Researcher: The target is a bacterial DUF922 domain-containing protein: MALLNLKFLFLFFFSVLTQENEPVISWNPSNKITWSDFKGKPIVNSDAVATTASGITFGFSITQKSNNDVVAFTTEVNAHFYPKQSWYKVERADAHILDHERLHFDITELYARKFRYRIGLLKVSNSIKKQLQKMHNDINSELAEMQDKYDSETDFSRNFTSQALWKAYIDAELKKYDKYLYVN

The starting minibinder is: MRKRNRKRKRKKKKRKLYIEIGGIKAYITFKMEQDDDGDLEYLLEIIIYKGDEVIIKWIFIFIFINFYFDN

Folding the sequences together gives this model.
Amino acid sequence: MALLNLKFLFLFFFSVLTQENEPVISWNPSNKITWSDFKGKPIVNSDAVATTASGITFGFSITQKSNNDVVAFTTEVNAHFYPKQSWYKVERADAHILDHERLHFDITELYARKFRYRIGLLKVSNSIKKQLQKMHNDINSELAEMQDKYDSETDFSRNFTSQALWKAYIDAELKKYDKYLYVN
Amino acid sequence: MRKRNRKRKRKKKKRKLYIEIGGIKAYITFKMEQDDDGDLEYLLEIIIYKGDEVIIKWIFIFIFINFYFDN
């Protein structure tokens, strides 16, 4: 009942939001990002060869009765890549560096899947908004820590052996959370 | 290590709509905020009345947070 109306209201809300949103690419196992998706202006005086902008987009809705009792909630979690904020230096980038940037986005997807898993453990309650907000904060903190560890241990792609180990590790973790894949 | 796109500005937008169809009234409030780190939050609140009585409230929140990862 309310959940059916909620789905239609998501479509309306998205159409209102399109004026304010920049283009995004959702993570997809069948369509990996390529250098052509990095549309941002390179920062010439930076030591970086490339920058990936990605993050978790989180939406939720709460249905309340007139007495403010929560009777339902819905969520949507997406790993998004931001083409206009991502860039690369064409003369220095190669396939190895692209693989490094792809793994950054894979890590964002892994934490989107972990977030969907944790949301599935929640029950409807009057504290659901507070619980969802806390869980979102925790997931983003963990994502940030994992992303920093990835760059630190691979020396920003320069340690080939470490990057290969990280690739294998993240692929295994994604498979562990395979049932939490979401495709729009 | 995490980089954020810092603009040091806050943007806020707020819009209200009223829709009435038959005996059902809907009051819709839309808010947008962008914080100092460039993170975006949208809030949509919908309050449905039958006559003078509130019968349901819906609150939609969408949050967009960006991380930047150098190579």

Modeller: All structures and mutation effects here are computed rather than measured, with outcomes judged by a score for the predicted interface.

Researcher: What happens on changing binder phenylalanine 60 to histidine?

Modeller: This strand 4 ring rests against target Ser61 and helix residues Leu6, Leu9, Phe10 and Phe13. The design is far inferior by the score. It cannot be placed reliably, probably because polar histidine suits that greasy surface poorly.

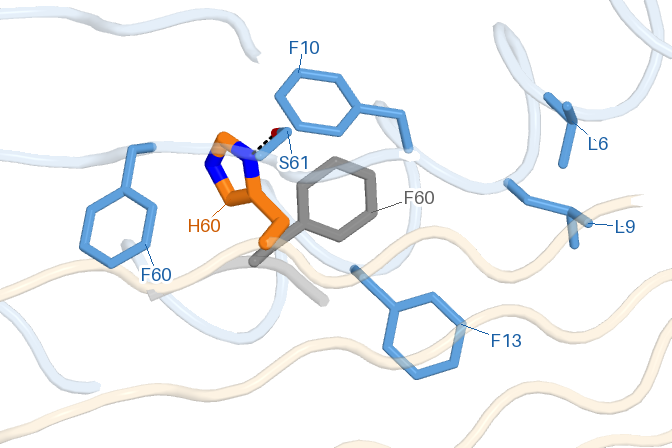
Binder phenylalanine 60 (gray) to histidine (orange), with target Leu6, Leu9, Phe10 and Phe13 (blue). The close-ups each come from a single predicted structure, whose polar contacts are dashed; the text counts only contacts that most of the models share.

Researcher: And binder isoleucine 61 to tryptophan?

Modeller: Ile61 pairs backbones with target Phe60 and packs against it. Tryptophan is inferior by the score. No dependable pose emerges, suggesting too much bulk where the strands meet.

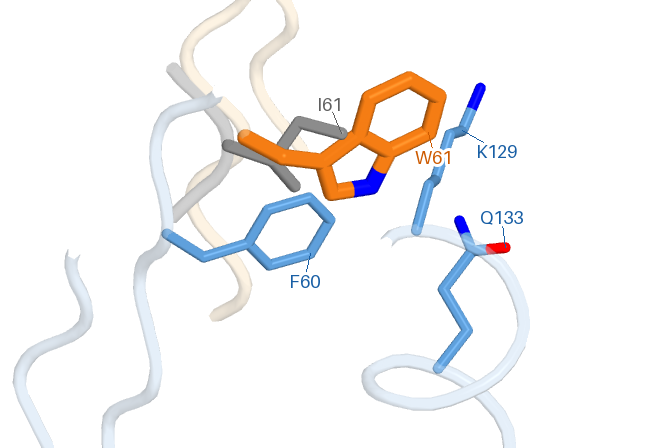
Isoleucine 61 to tryptophan, with target Phe60, Lys129 and Gln133.

Researcher: What about binder phenylalanine 64 to glutamate?

Modeller: The ring lies on target Thr57. This design is superior by the score and becomes the working design. Glu64 touches and hydrogen-bonds to target Tyr82, so a polar group may suit this hydroxyl-bearing patch.

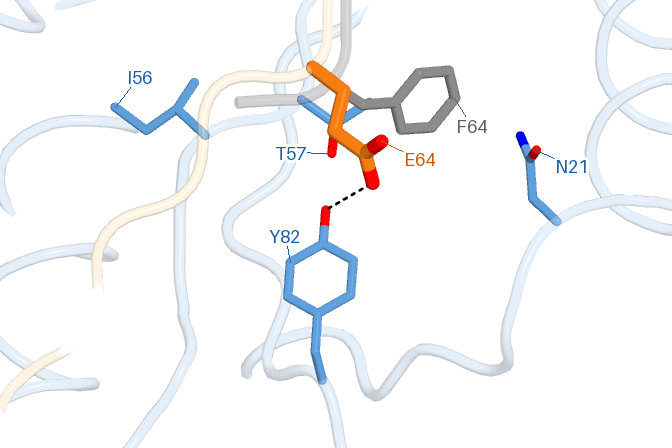
Phenylalanine 64 to glutamate, with target Thr57 and Tyr82.

Researcher: On that background, how does binder isoleucine 63 to threonine fare?

Modeller: Ile63 pairs with target Phe58 and leans on His136. By the score, threonine is inferior. Both contacts persist, but binder Glu64 loses target Tyr82. A smaller, more polar side chain may cover the histidine less well.

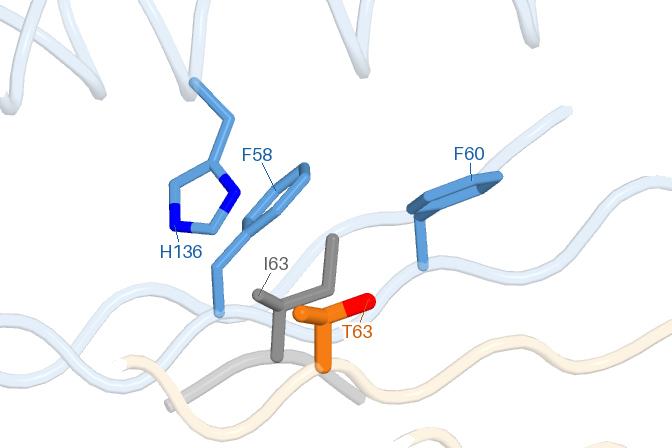
Isoleucine 63 to threonine, with target Phe58 and His136.

Researcher: And binder isoleucine 56 to alanine?

Modeller: Ile56, early in strand 4, sits against target Thr63. The mutation is inferior by the score. Alanine makes no consistent target contact, presumably because a methyl group cannot reach.

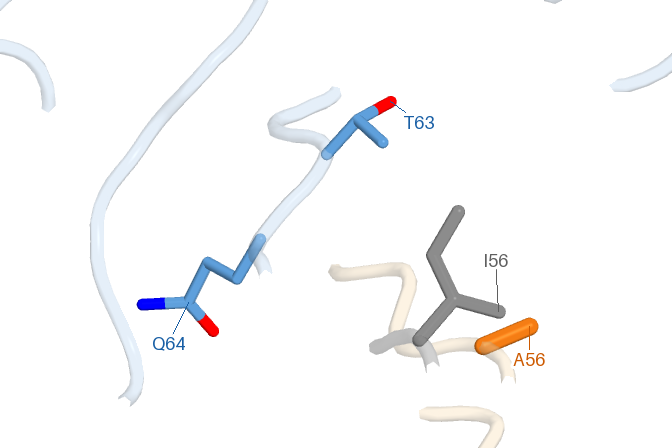
Isoleucine 56 to alanine, with target Thr63 and Gln64.

Researcher: What does binder phenylalanine 67 to leucine do?

Modeller: Phe67 pairs with target Ser54 and touches helix residues Leu143 and Ala144. The score rates leucine inferior. It keeps Ser54 and Leu143 but loses Ala144, perhaps filling the space less well than a ring.

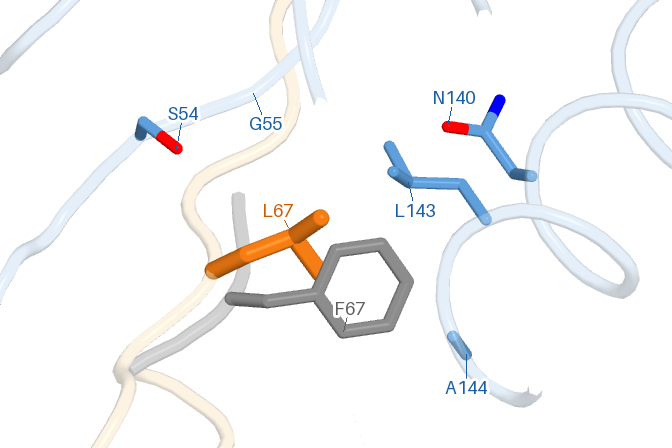
Phenylalanine 67 to leucine, with target Ser54, Leu143 and Ala144.

Researcher: And in binder strand 3, leucine 44 to phenylalanine?

Modeller: Leu44 contacts target Phe13. This design is inferior by the score. The ring also reaches target Leu17, but binder Phe30 loses Phe13, so the added bulk may displace a neighbour.

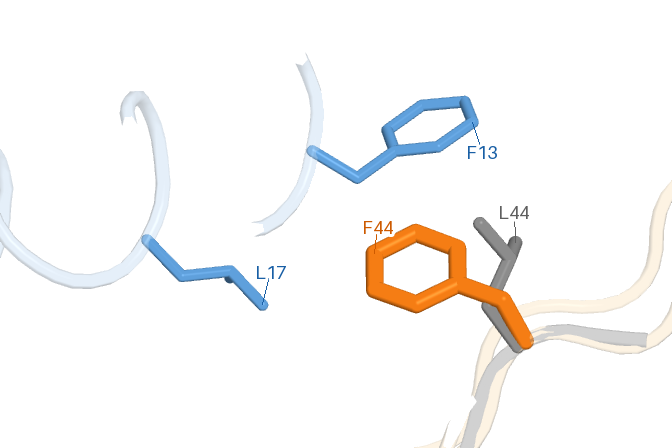
Leucine 44 to phenylalanine, with target Phe13 and Leu17.

Researcher: How about binder isoleucine 56 to leucine?

Modeller: Isoleucine supplies the packing on target Thr63. Its isomer is far inferior by the score. Leucine only grazes target Leu3, Thr63 and Gln64. Branching next to the backbone, which favors strands, may matter, though the contacts hardly explain so large a drop.

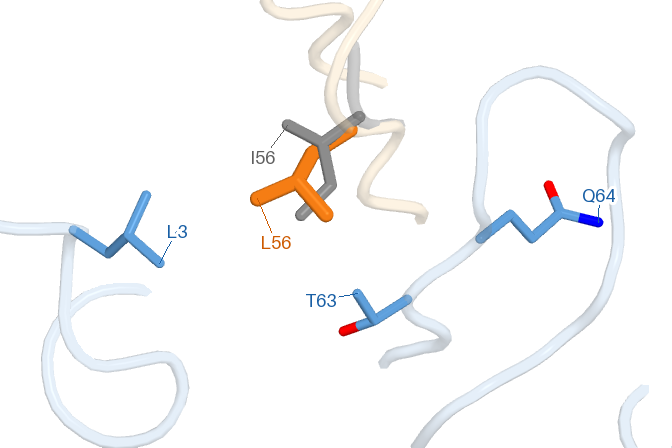
Isoleucine 56 to leucine, with target Leu3, Thr63 and Gln64.

Researcher: And binder isoleucine 59 to valine?

Modeller: Ile59 pairs backbones with target Ile62. Valine comes out inferior by the score. The pairing survives and binder Ile24 gains target Met1, so the contacts leave this result unexplained.

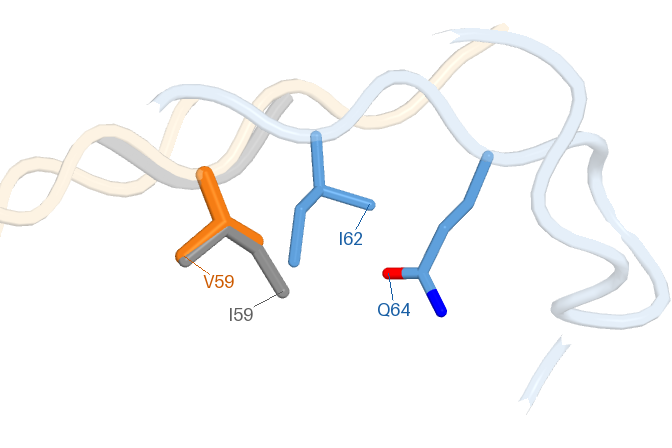
Isoleucine 59 to valine, with target Ile62 and Gln64.

Researcher: What follows from binder phenylalanine 67 to isoleucine?

Modeller: Phe67 bridges target Ser54 and the helix at Leu143 and Ala144. By the score, the design is inferior. The binder shifts, leaving Ile67 on target Ala53 and Tyr82. Hydrophobicity alone seems insufficient to hold this position.

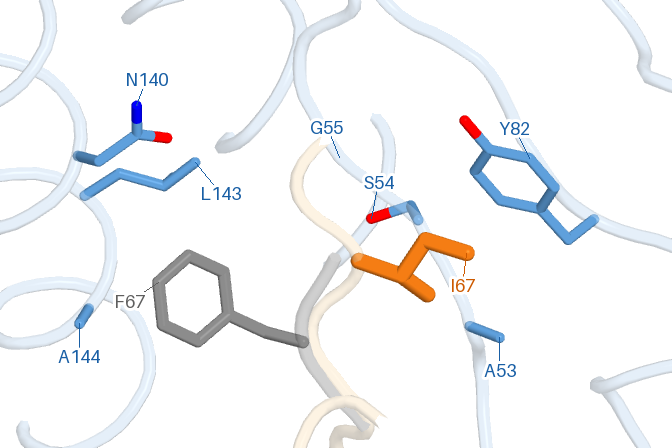
Phenylalanine 67 to isoleucine, with target Ala53, Tyr82 and Leu143.

Researcher: And binder phenylalanine 69 to leucine?

Modeller: Phe69 pairs with target Thr52 and nestles against His104 and Gln147. Leucine is inferior by the score. The pose moves and Leu69 meets target Thr51 and Ala53 instead, suggesting that the ring anchors this end of the strand.

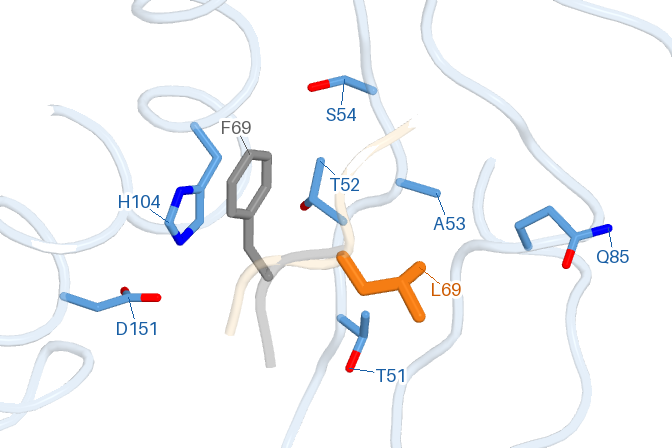
Phenylalanine 69 to leucine, with target Thr51, Thr52, Ala53 and His104.

Researcher: What about binder aspartate 70 to histidine?

Modeller: Asp70 touches target Ala48 and hydrogen-bonds to Thr51. The score marks this mutation as inferior. In a shifted pose, His70 takes the place binder Phe69 held at target Thr52, His104 and Gln147. Aspartate may help keep the strands in register.

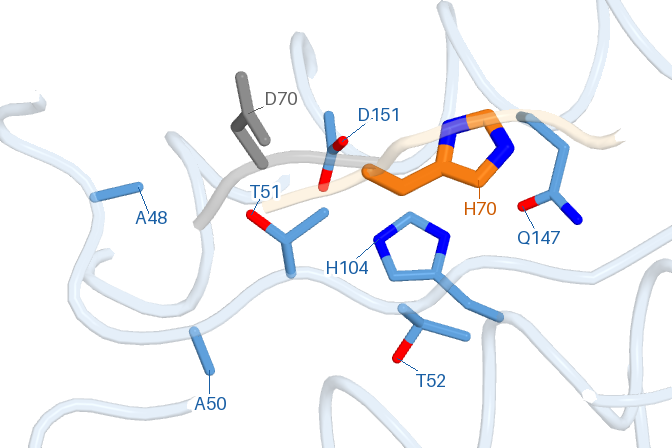
Aspartate 70 to histidine, with target Thr51, Thr52, His104 and Gln147.

Researcher: And binder phenylalanine 62 to glutamine?

Modeller: Phe62 lies against target Phe14 and Thr57. Glutamine is superior by the score and joins the working design. It contacts target Thr57 and Gly59, while binder Glu64 trades target Tyr82 for Thr57. A flexible polar side chain may fit this strand surface more easily.

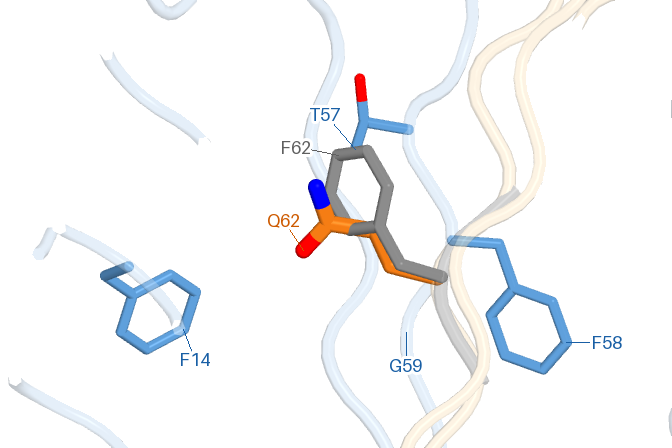
Phenylalanine 62 to glutamine, with target Phe14, Thr57 and Gly59.

Researcher: How does binder isoleucine 61 to valine compare?

Modeller: Ile61 still pairs with and touches target Phe60. The design is superior by the score, so valine is carried forward. Its contacts are unchanged and offer no explanation, though a preference for compactness would also fit the tryptophan result.

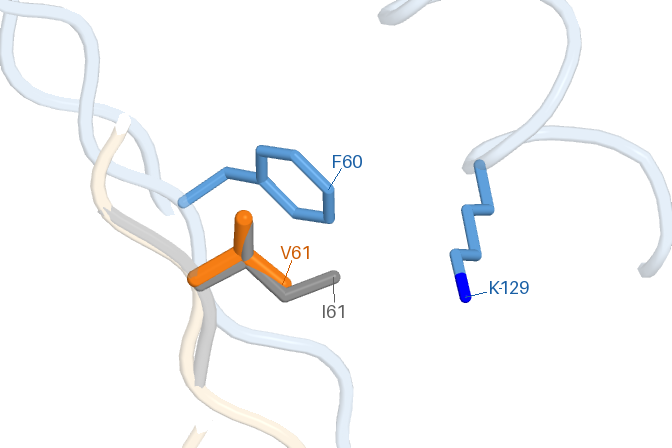
Isoleucine 61 to valine, with target Phe60 and Lys129.

Researcher: And binder arginine 15 to phenylalanine?

Modeller: Arg15, in strand 1, merely brushes target Glu20. By the score, phenylalanine is superior, and it enters the working design. It packs against target Phe13 and Leu17, while binder Ile28 and Ile46 gain target Phe10. The ring probably extends the hydrophobic cover over this helix.

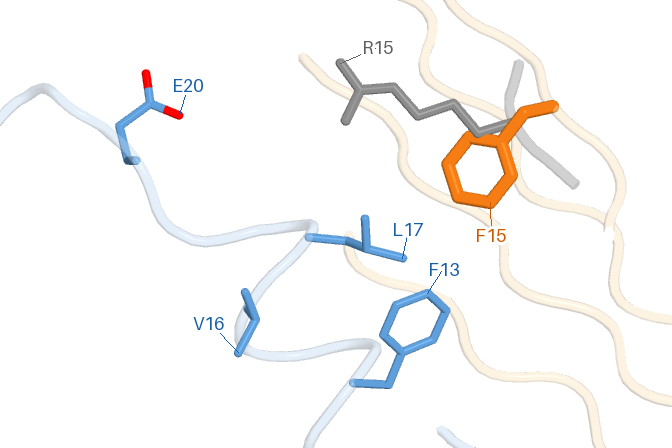
Arginine 15 to phenylalanine, with target Phe13, Leu17 and Glu20.

Researcher: What about binder phenylalanine 67 to tyrosine?

Modeller: Phe67 still meets target Ser54, Leu143 and Ala144. The designs are about level by the score, so phenylalanine stays. Tyrosine keeps the backbone bond but loses the helix contacts. Given the leucine and isoleucine results, aromatic shape may count more than those particular contacts.

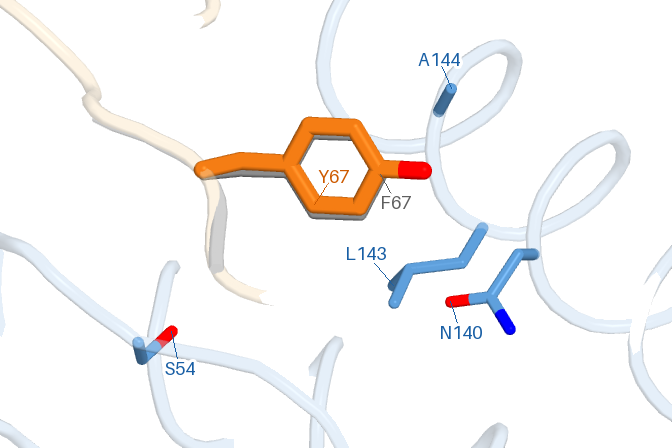
Phenylalanine 67 to tyrosine, with target Ser54, Leu143 and Ala144.

Researcher: And binder isoleucine 56 to leucine in this working design?

Modeller: Ile56 now touches both target Leu3 and Thr63. Leucine is inferior by the score. It only skims target Thr63 and Gln64, and binder Trp58 loses target Leu3, again suggesting that isoleucine's shape matters.

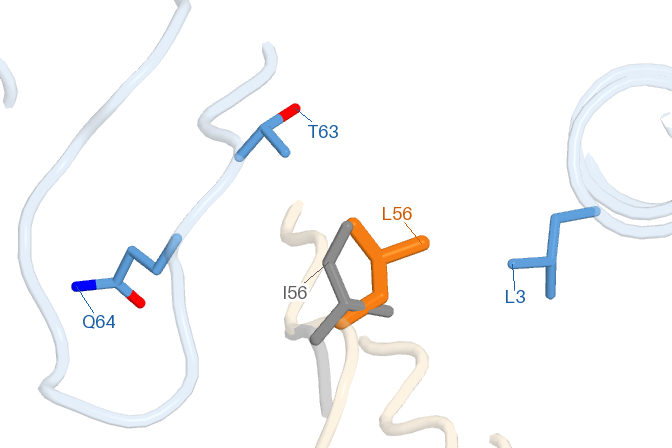
Isoleucine 56 to leucine, with target Leu3, Thr63 and Gln64.

Researcher: What does binder glutamine 62 to serine do?

Modeller: Gln62 now rests on target Phe14 and Thr57. Serine is far inferior by the score. The binder adopts a different pose, with Ser62 pairing to target Ile56. Polarity alone appears inadequate, and glutamine's length may help preserve the register.

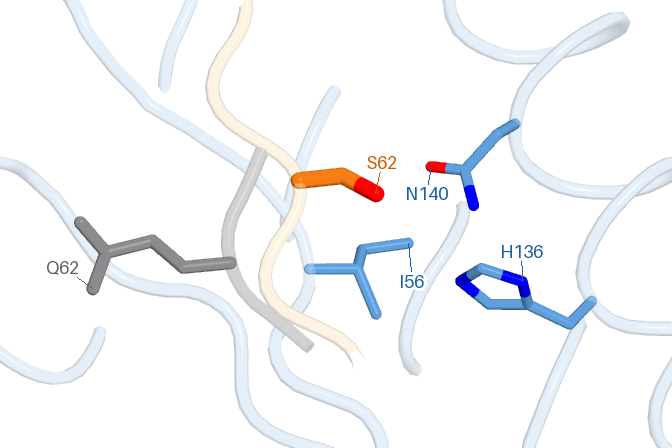
Glutamine 62 to serine, with the old binder laid onto the new pose beside target Ile56, His136 and Asn140.

Researcher: Which design is best overall?

Modeller: It combines arginine 15 to phenylalanine, isoleucine 61 to valine, phenylalanine 62 to glutamine and phenylalanine 64 to glutamate. It is far superior to the start by the score, with a confidently predicted interface.

Its sequence is: MRKRNRKRKRKKKKFKLYIEIGGIKAYITFKMEQDDDGDLEYLLEIIIYKGDEVIIKWIFVQIEINFYFDN

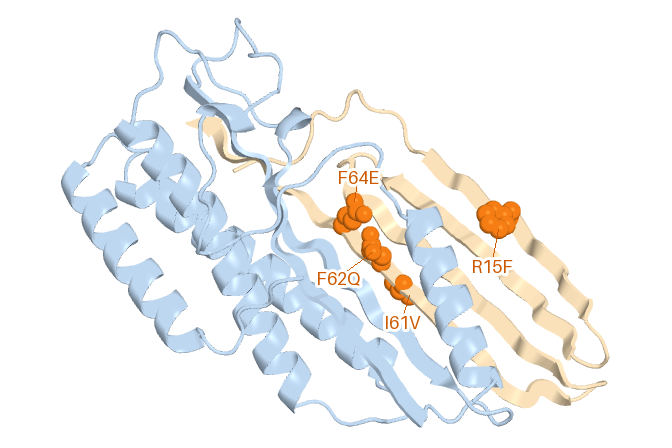
The final complex, with the target pale blue, the binder pale orange and the mutated side chains as orange spheres.

Researcher: What does this target want from a binder?

Modeller: The predictions favor a long binder strand pairing along target Val49 to Gln64. Near its tip, they favor an aromatic residue at binder position 67, phenylalanine at 69 and aspartate at 70. They also favor hydrophobic cover for the target's N-terminal helix, from binder Phe15, Leu44 and Phe60.

Elsewhere along the binder strand, they prefer isoleucine at 56, 59 and 63, compact valine at 61, and long polar side chains at 62 and 64. Binder Glu64 ends up near the like-charged target Glu20, so its charge may not be what helps.

They disfavor extra bulk at 44 or 61, histidine at 60 or 70, leucine or alanine at 56, serine at 62, and aliphatic replacements for the rings at 67 and 69.